Designing a minibinder against a Bacillota protein tyrosine phosphatase

The target is a protein tyrosine phosphatase from Bacillota.

Target sequence: MKTILFICTGNTCRSIMGEALMKELLSKQPHTLGEVTVLSAGVSAASGEPASGQAVEVMNEKGISLGQHRATPISKSLIDEADLVLTMTANHKKVVLEIHPKAKDKVYTLKEYTGTVDSLDISDPFGQPVVIYRRSAEEIEGQLKQLLEKLEDEKNEKK

Starting binder sequence: SISEEELREFFRPFRRALRLILEEYNRSKTPEARERKRRQIFNFPENFARNYFGDDYEEFRRRLQ

Folding the sequences together gives this model.
């Protein structure tokens, strides 16, 4: 497992928080995965858009800077670069698979991949107050901790 | 060159991605959020097509004439 790609609509809220939180988790917790590249993109992203102010604020509260983030639109080449594609919602997953059907075996929603059964999607905080972004970030972070556990388990089983 | 089937395959994810951005616009409650989404919608068709078709983008544009 070398490259993980997070996907949302605009790559200014959920997927960039996912990328940032995953990078932080990998840097701060012991793991045996080696070097992991974490990327993010949006199915409808406008290239170069900065992260939303609310996402920046929430990540700053966690000591994580998003000031340099610039949105990246999804592409077939970016999907091919990834070993695992994790979308924030089922509708994002449908777009990814419609763009690149051959990638079906590596594209999942985040919650689907971690085995969370009580809801299907990471809720969209866009256009809402910062407290909603904070809740979304907490939900994502919880899922990323489960993701790290799953990736560690899979690596140990292959050895 | 871009075939009719390839155009159909392009429009499927195009319509779904457009629908997602429009839904987010309709849910946006602040002027800032609406303006950001309006810019995304305005730029979406060209951005999506350029990323989808790459070097074939100019042929795609001509076929939409």

All structures and binding outcomes here are computer predictions, not measurements.

1. What does F44→R, in the binder's second helix, do to the starting design? Result: It is predicted to destabilize the complex greatly, and the change is dropped. Binder F44 rests against S44 in a target loop, whereas with arginine the binder cannot be placed reliably. A long, charged side chain probably suits this spot poorly compared with a nonpolar one.

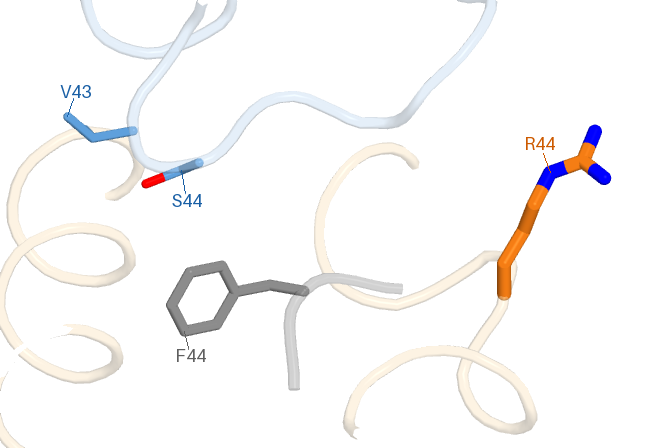
F44→R near target V43 and S44, overlaid on the earlier pose, with the old side chain gray, the new one orange and target residues blue. Here and below, any dashes link polar atoms that lie close in one sampled model; a bond that most other predictions lack is treated as absent in the text.

2. How does the starting design respond to R16→I and L20→K, both in the first helix? Result: Affinity is expected to fall sharply, so neither is kept. Binder R16 lies along target K94, V95 and E98, forming a salt bridge with E98, while L20 meets target N91. The variant has no dependable bound arrangement. Putting a charge in place of leucine may be costly, but the two effects cannot be separated.

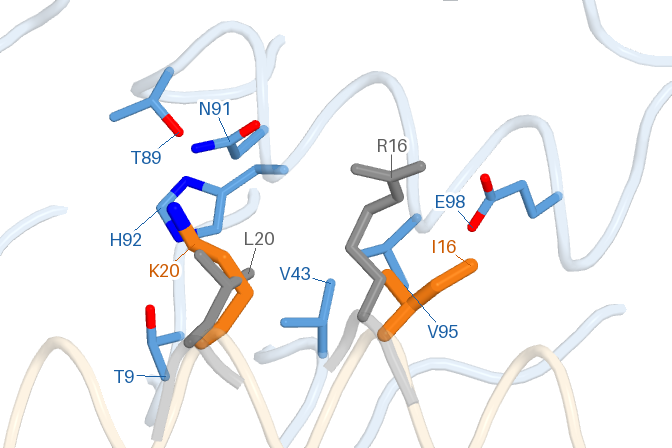
R16→I and L20→K on the earlier pose, near target N91, V95 and E98.

3. What about A17→R in the first helix, with K29→Y in the connecting loop? Result: The pair is predicted to destabilize the complex severely and is discarded. Binder A17 sits close enough to target S44 to hydrogen-bond through its own backbone, while K29 only grazes target G127. The variant's placement is uncertain. Arginine may be too large for so close an approach, though tyrosine could also contribute.

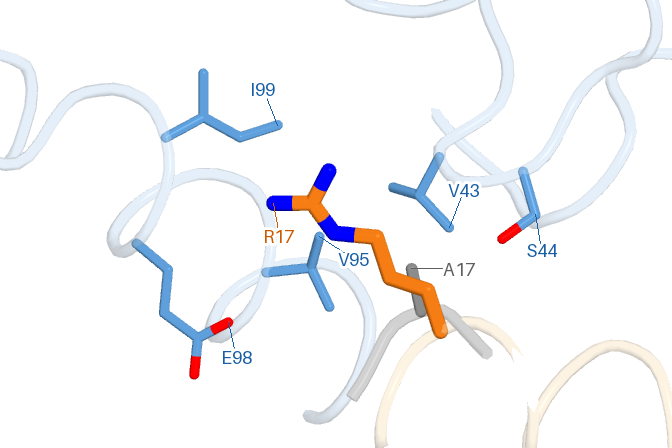
A17→R with target V43, S44 and V95.

4. Do A33→G and N47→D, both in the second helix, make a difference? Result: Expected affinity is essentially unchanged, and the starting design stays. Without its methyl group, binder position 33 loses most of its contact with target F126. D47, like the asparagine before it, only skims the target loop around A46. Binder Q40 gains a hydrogen bond to the backbone of target S44, so small gains and losses may cancel.

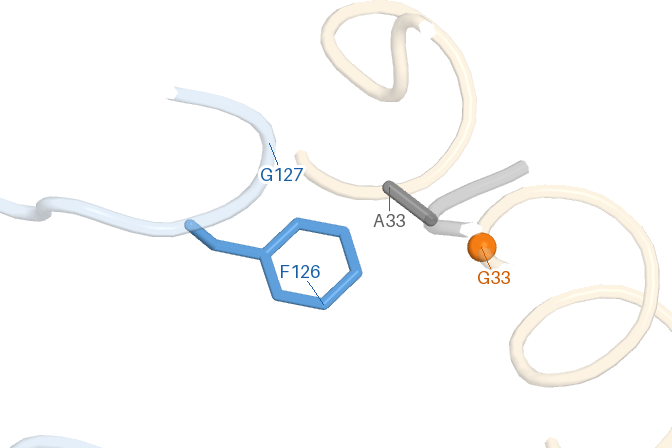
A33→G beside target F126 and G127.

5. What happens with Q40→L and F48→W in the second helix? Result: A large drop in affinity is expected, and both are set aside. Binder Q40 has only faint contact with target G10 and A46, but F48 sits against target I99. No reliable complex emerges for the variant. Tryptophan might overfill the space beside I99, although the loss of polar Q40 may matter too.

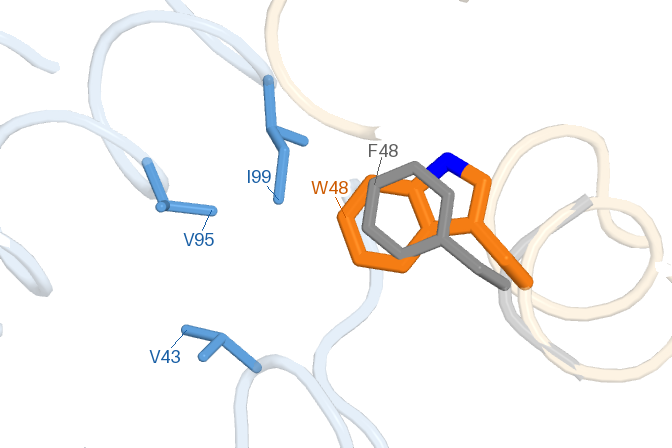
F48→W among target V43, V95 and I99.

6. How do R12→N in the first helix, T30→Q in the loop, and A33→L and F44→S in the second helix fare together? Result: They are predicted to destabilize the complex strongly, and none is retained. Originally, binder R12 leans on target E98, T30 brushes G127, A33 meets F126 and F44 covers S44. The variant's binding mode is unresolved. Losing nonpolar bulk at binder position 44 would fit variant 1, but any of these changes could be responsible.

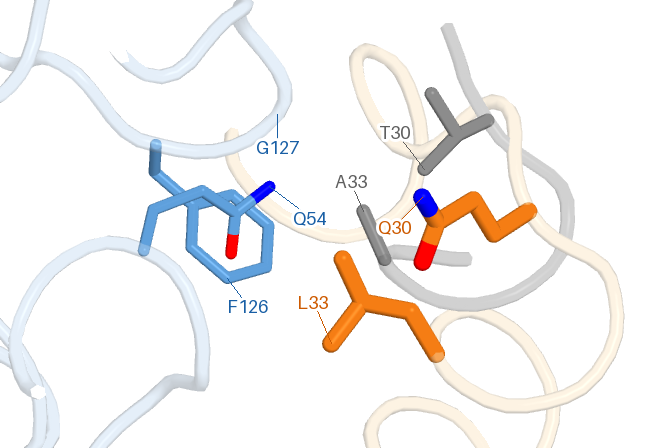
A33→L and T30→Q near target F126 and G127.

7. What follows from E9→Q and L20→I in the first helix? Result: They are predicted to stabilize the complex, making this the best design so far. Binder I20 keeps leucine's contact with target N91 and adds T9, perhaps because its branched shape fits better. Q9 remains at the fringe of target E98, but removing a negative charge there could ease repulsion. Binder R36 also takes over from A33 against target F126. Either change could account for the gain.

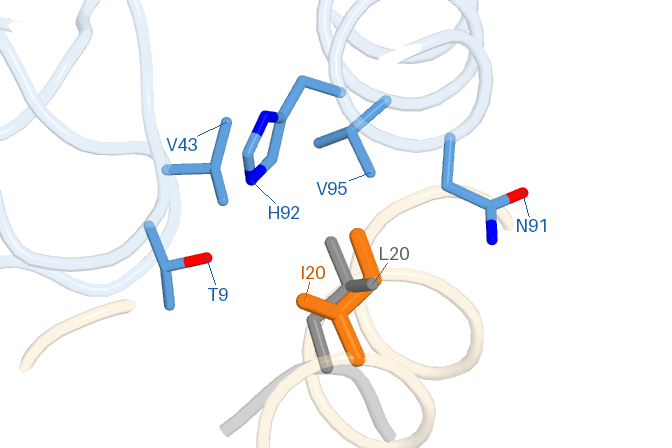
L20→I with target T9, N91 and H92.

8. With Q9 and I20 in place, what do K37→L and F48→Y in the second helix do? Result: Expected affinity is greatly reduced, so both are dropped. Leucine preserves binder position 37's contact with target F126. Y48, however, only grazes target V43 and I99, where phenylalanine sat firmly against I99. Binder A17 also loses target V95, while N51 gains a hydrogen bond to the backbone of target I74. Tyrosine's hydroxyl may be unwelcome in this nonpolar patch.

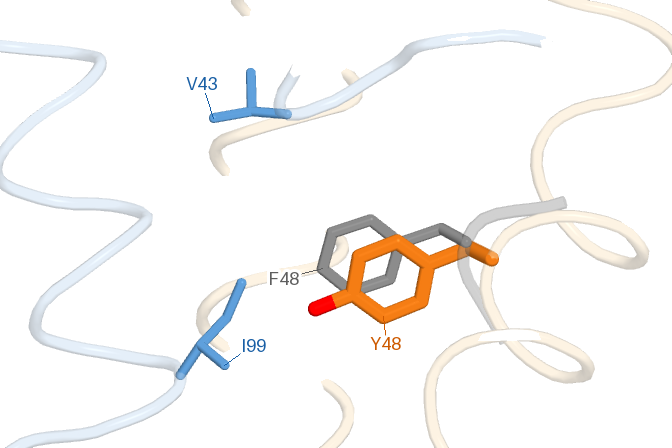
F48→Y next to target V43 and I99.

9. What if K37→L is paired instead with N51→T, further along the same helix? Result: This pair is predicted to destabilize the complex and is not kept. Binder L37 again meets target F126, T51 shifts from target P73 to I74, and binder K29 gains a backbone hydrogen bond with target G127. These contacts give no clear cause. The penalty is milder than in variant 8, suggesting that F48→Y costs more than N51→T.

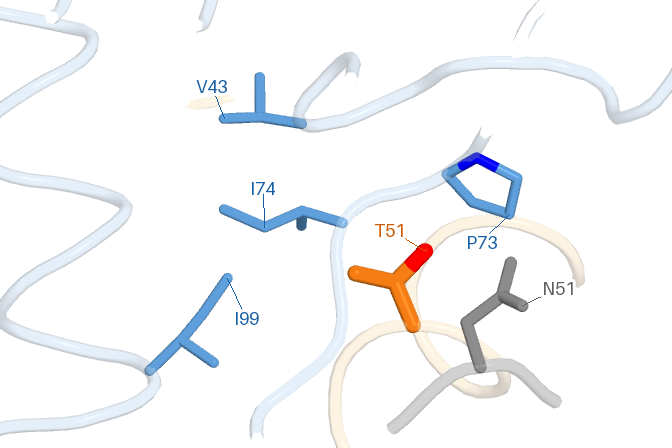
N51→T near target P73 and I74.

10. What does N47→E do by itself in the second helix? Result: It is expected to enhance affinity and joins the best design so far. Asparagine only skimmed target A45 and A46, but glutamate lies against target S47 and hydrogen-bonds to its backbone. Elsewhere, binder I21 meets target T9, A33 returns to F126, and R39 forms a salt bridge with E49. Reach probably matters more than charge alone, since the shorter aspartate in variant 4 made no such bond.

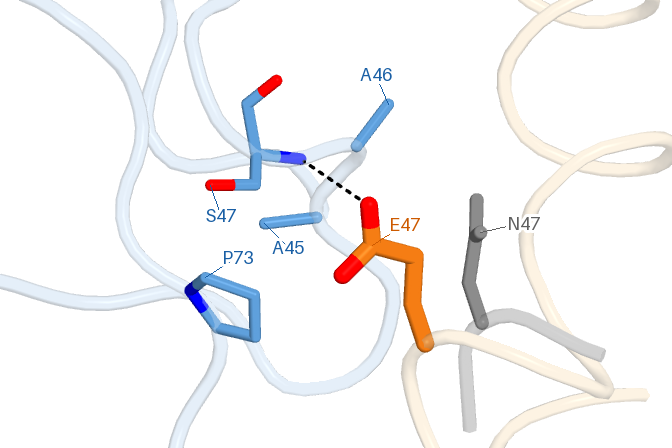
N47→E beside target A45, A46 and S47.

11. How does this design take R16→K in the first helix and Q40→E in the second? Result: Affinity is expected to decline, and neither is adopted. Binder K16 still lies along target K94, V95 and E98 but lacks arginine's salt bridge to E98, and binder R12 loses its contact with E98. Binder position 40 gives up its hydrogen bond to target E49, plausibly because two acidic side chains repel. Either change could explain the decline.

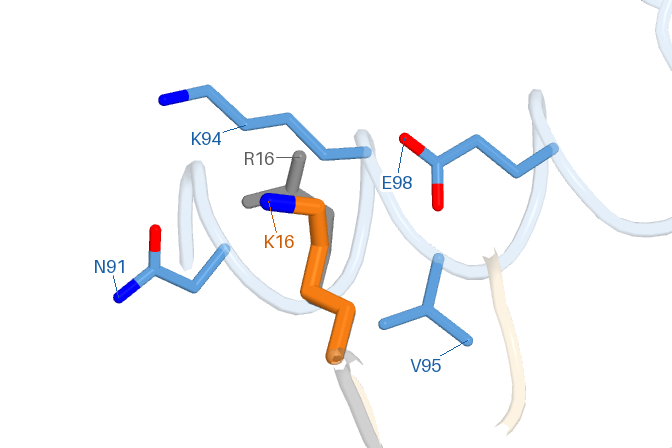
R16→K with target K94, V95 and E98.

12. What comes of T30→S in the loop and Y52→I in the second helix? Result: The complex is predicted to be much less stable, so both are discarded. Binder position 30 still just brushes target G127, and I52 still contacts target I99. Binder Q40 loses its hydrogen bond to target E49, but that hardly explains so large an effect. Isoleucine may be a poor substitute for tyrosine's broad ring.

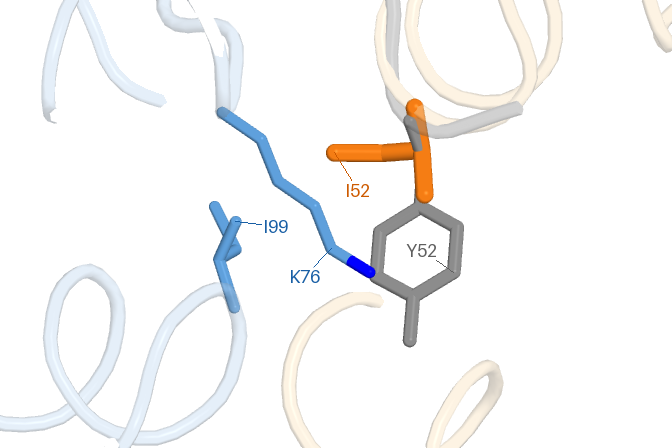
Y52→I near target K76 and I99.

13. What is the effect of I20→T and E24→F in the first helix, with R36→K and N43→W in the second? Result: Together they are expected to reduce affinity drastically, and all are dropped. The variant cannot be positioned with confidence. Before, binder I20 contacted target T9, N91 and H92, E24 hydrogen-bonded to T9 and paired with R14, R36 paired with E49, and N43 grazed A46. Phenylalanine can make neither of E24's polar bonds, which makes it a plausible but unproven cause.

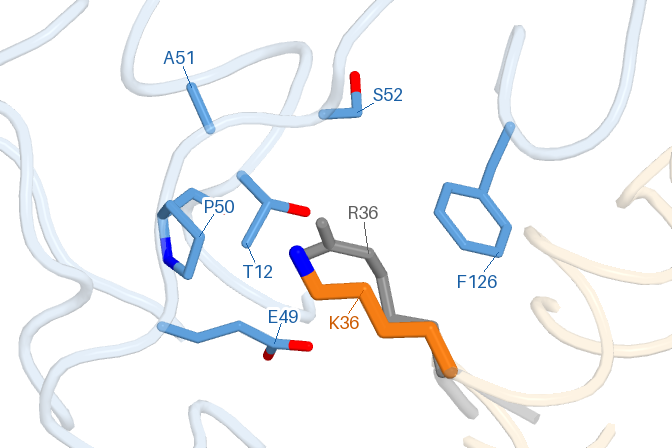
R36→K on the earlier pose, near target E49, P50 and F126.

14. And P13→A, R16→L and I21→V in the first helix, with R36→V in the second? Result: The set is predicted to stabilize the complex and becomes the best design so far. Binder A13 keeps contact with target E98 and I99, L16 with K94 and E98, V21 with T9 and S44, and V36 with F126. The replaced arginines' salt bridges to target E98 and E49 disappear, but so does a like-charge encounter with target K94. Binder Q9 now hydrogen-bonds to the backbone of target E98 and I99 and touches P101. Removing proline may let the helix settle closer, though no change is tested alone.

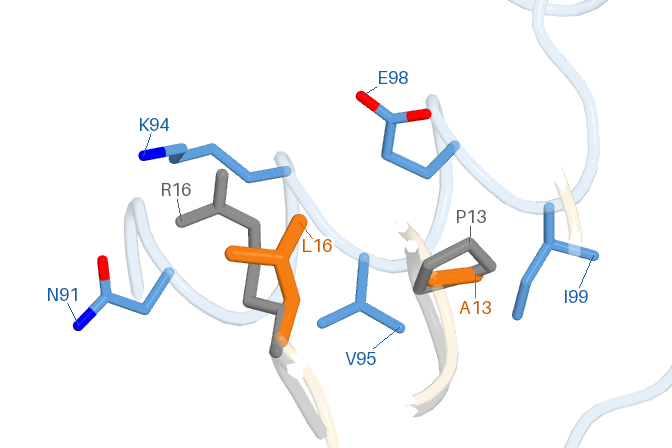
R16→L and P13→A along target K94, E98 and I99.

15. From there, what does F10→Q in the first helix do? Result: It is predicted to destabilize the complex substantially and is not carried forward. Binder F10 has no consistent target contact, whereas Q10 hydrogen-bonds to the backbone of target I99. Binder E6 also gains a salt bridge with target K76, and N51 a hydrogen bond to the backbone of I74. These additions do not explain the loss. Phenylalanine may instead support the binder's own fold.

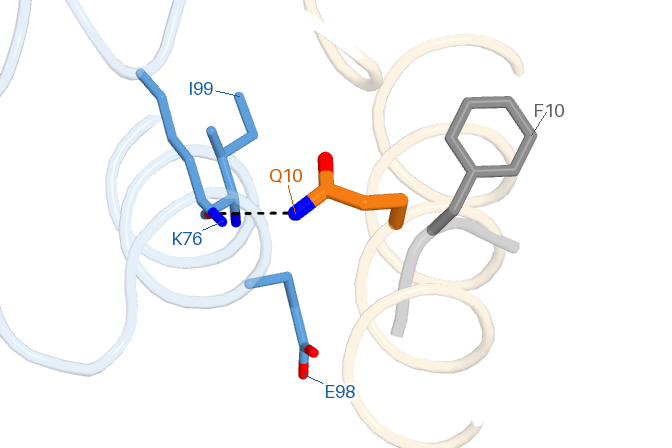
F10→Q near target K76, E98 and I99.

16. How do the neighboring changes N43→R and F44→L in the second helix fare? Result: Affinity is expected to rise, and both enter the best design so far. Binder N43 only grazed target A46, whereas arginine lies against it, hydrogen-bonds to the backbone of S47 and forms a salt bridge with E49. Binder L44 stays on target S44, and F48 gains target V95, although L16 and A17 shed some contacts. Arginine's length and charge seem suited to this loop, but leucine may share the credit.

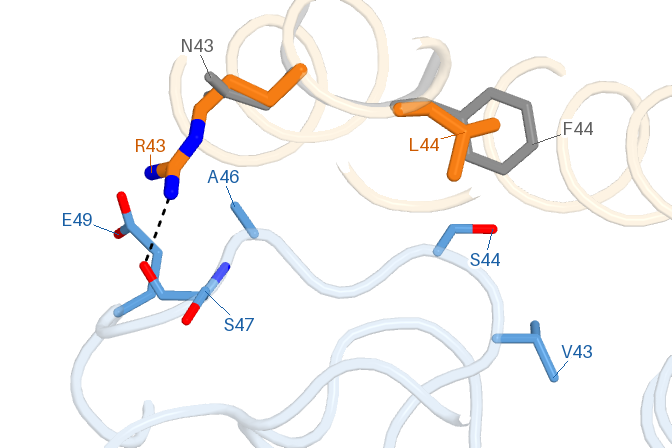
N43→R and F44→L with target S44, A46, S47 and E49.

17. What happens when this design receives F10→Q in the first helix and Y52→I in the second? Result: A steep fall in affinity is expected, and neither is kept. Binder Q10 again bonds to the backbone of target I99, but Q9 loses its hydrogen bonds to target E98 and I99. I52 has no lasting target contact, where tyrosine met K76 and I99. The pattern fits variants 12 and 15, suggesting that both aromatic residues are useful.

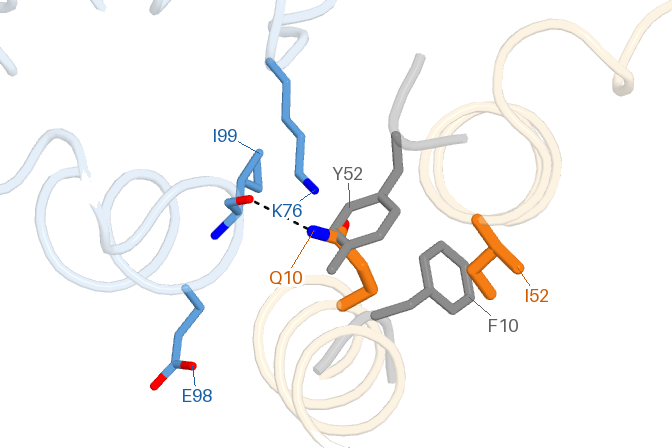
F10→Q and Y52→I near target K76, E98 and I99.

18. What if F10→Q comes with N51→K in the second helix? Result: The pair is predicted to destabilize the complex greatly and is dropped. Binder Q10 makes the same bond to target I99, while K51 loses asparagine's contacts with target P73 and S75. Binder E47 also lets go of target S47. Since F10→Q alone carries a large predicted penalty, lysine's share is unclear.

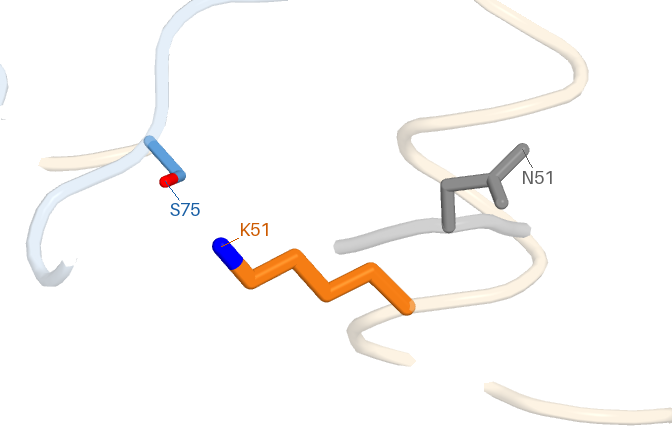
N51→K near target S75, with the earlier binder overlaid on the new pose.

The best design overall is variant 16, which carries E9→Q, P13→A, R16→L, L20→I, I21→V, R36→V, N43→R, F44→L and N47→E. Its interface is confidently modelled, and its expected affinity is far above that of the starting design.

Final binder sequence: SISEEELRQFFRAFRLALRIVLEEYNRSKTPEAREVKRRQIFRLPEEFARNYFGDDYEEFRRRLQ

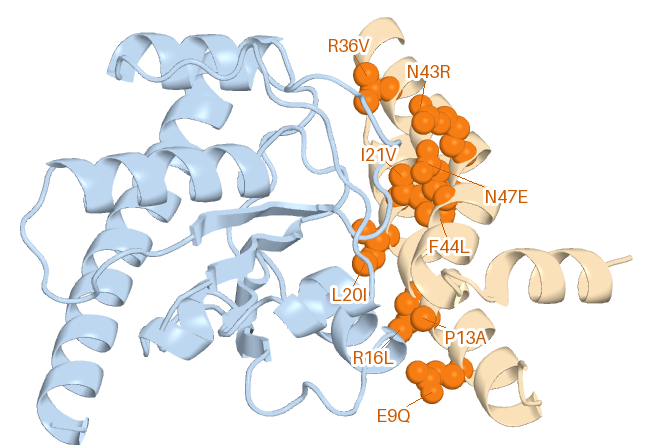
The whole final complex, with the target pale blue, the binder pale orange and side chains that differ from the start as orange spheres.

Against this target, the predictions favor a nonpolar center with well-placed polar groups around it. In the first helix, that means alanine at binder positions 13 and 17, leucine at 16 against target K94 and V95, and branched I20 and V21 near target T9. In the second, they favor leucine or phenylalanine at 44 against target S44, with F48 and Y52 beside target I99. Binder A33, V36 and K37 meet target F126, and N51 meets P73 and S75.

The favored polar side chains are those that reach a partner. Binder E47 and R43 bond to the backbone of target S47, R39 and R43 pair with E49, and Q9 bonds to the backbone of E98 and I99. Retained binder residues R12, E24 and R27 pair with target E98, R14 and D124, respectively.

The clearest things to avoid, according to the predictions, are arginine at binder position 44 and glutamine in place of F10, even though the latter adds a hydrogen bond. Arginine at 17, lysine or threonine at 20, larger rings at 48 and isoleucine at 52 also look unfavorable, though each is seen only alongside other changes.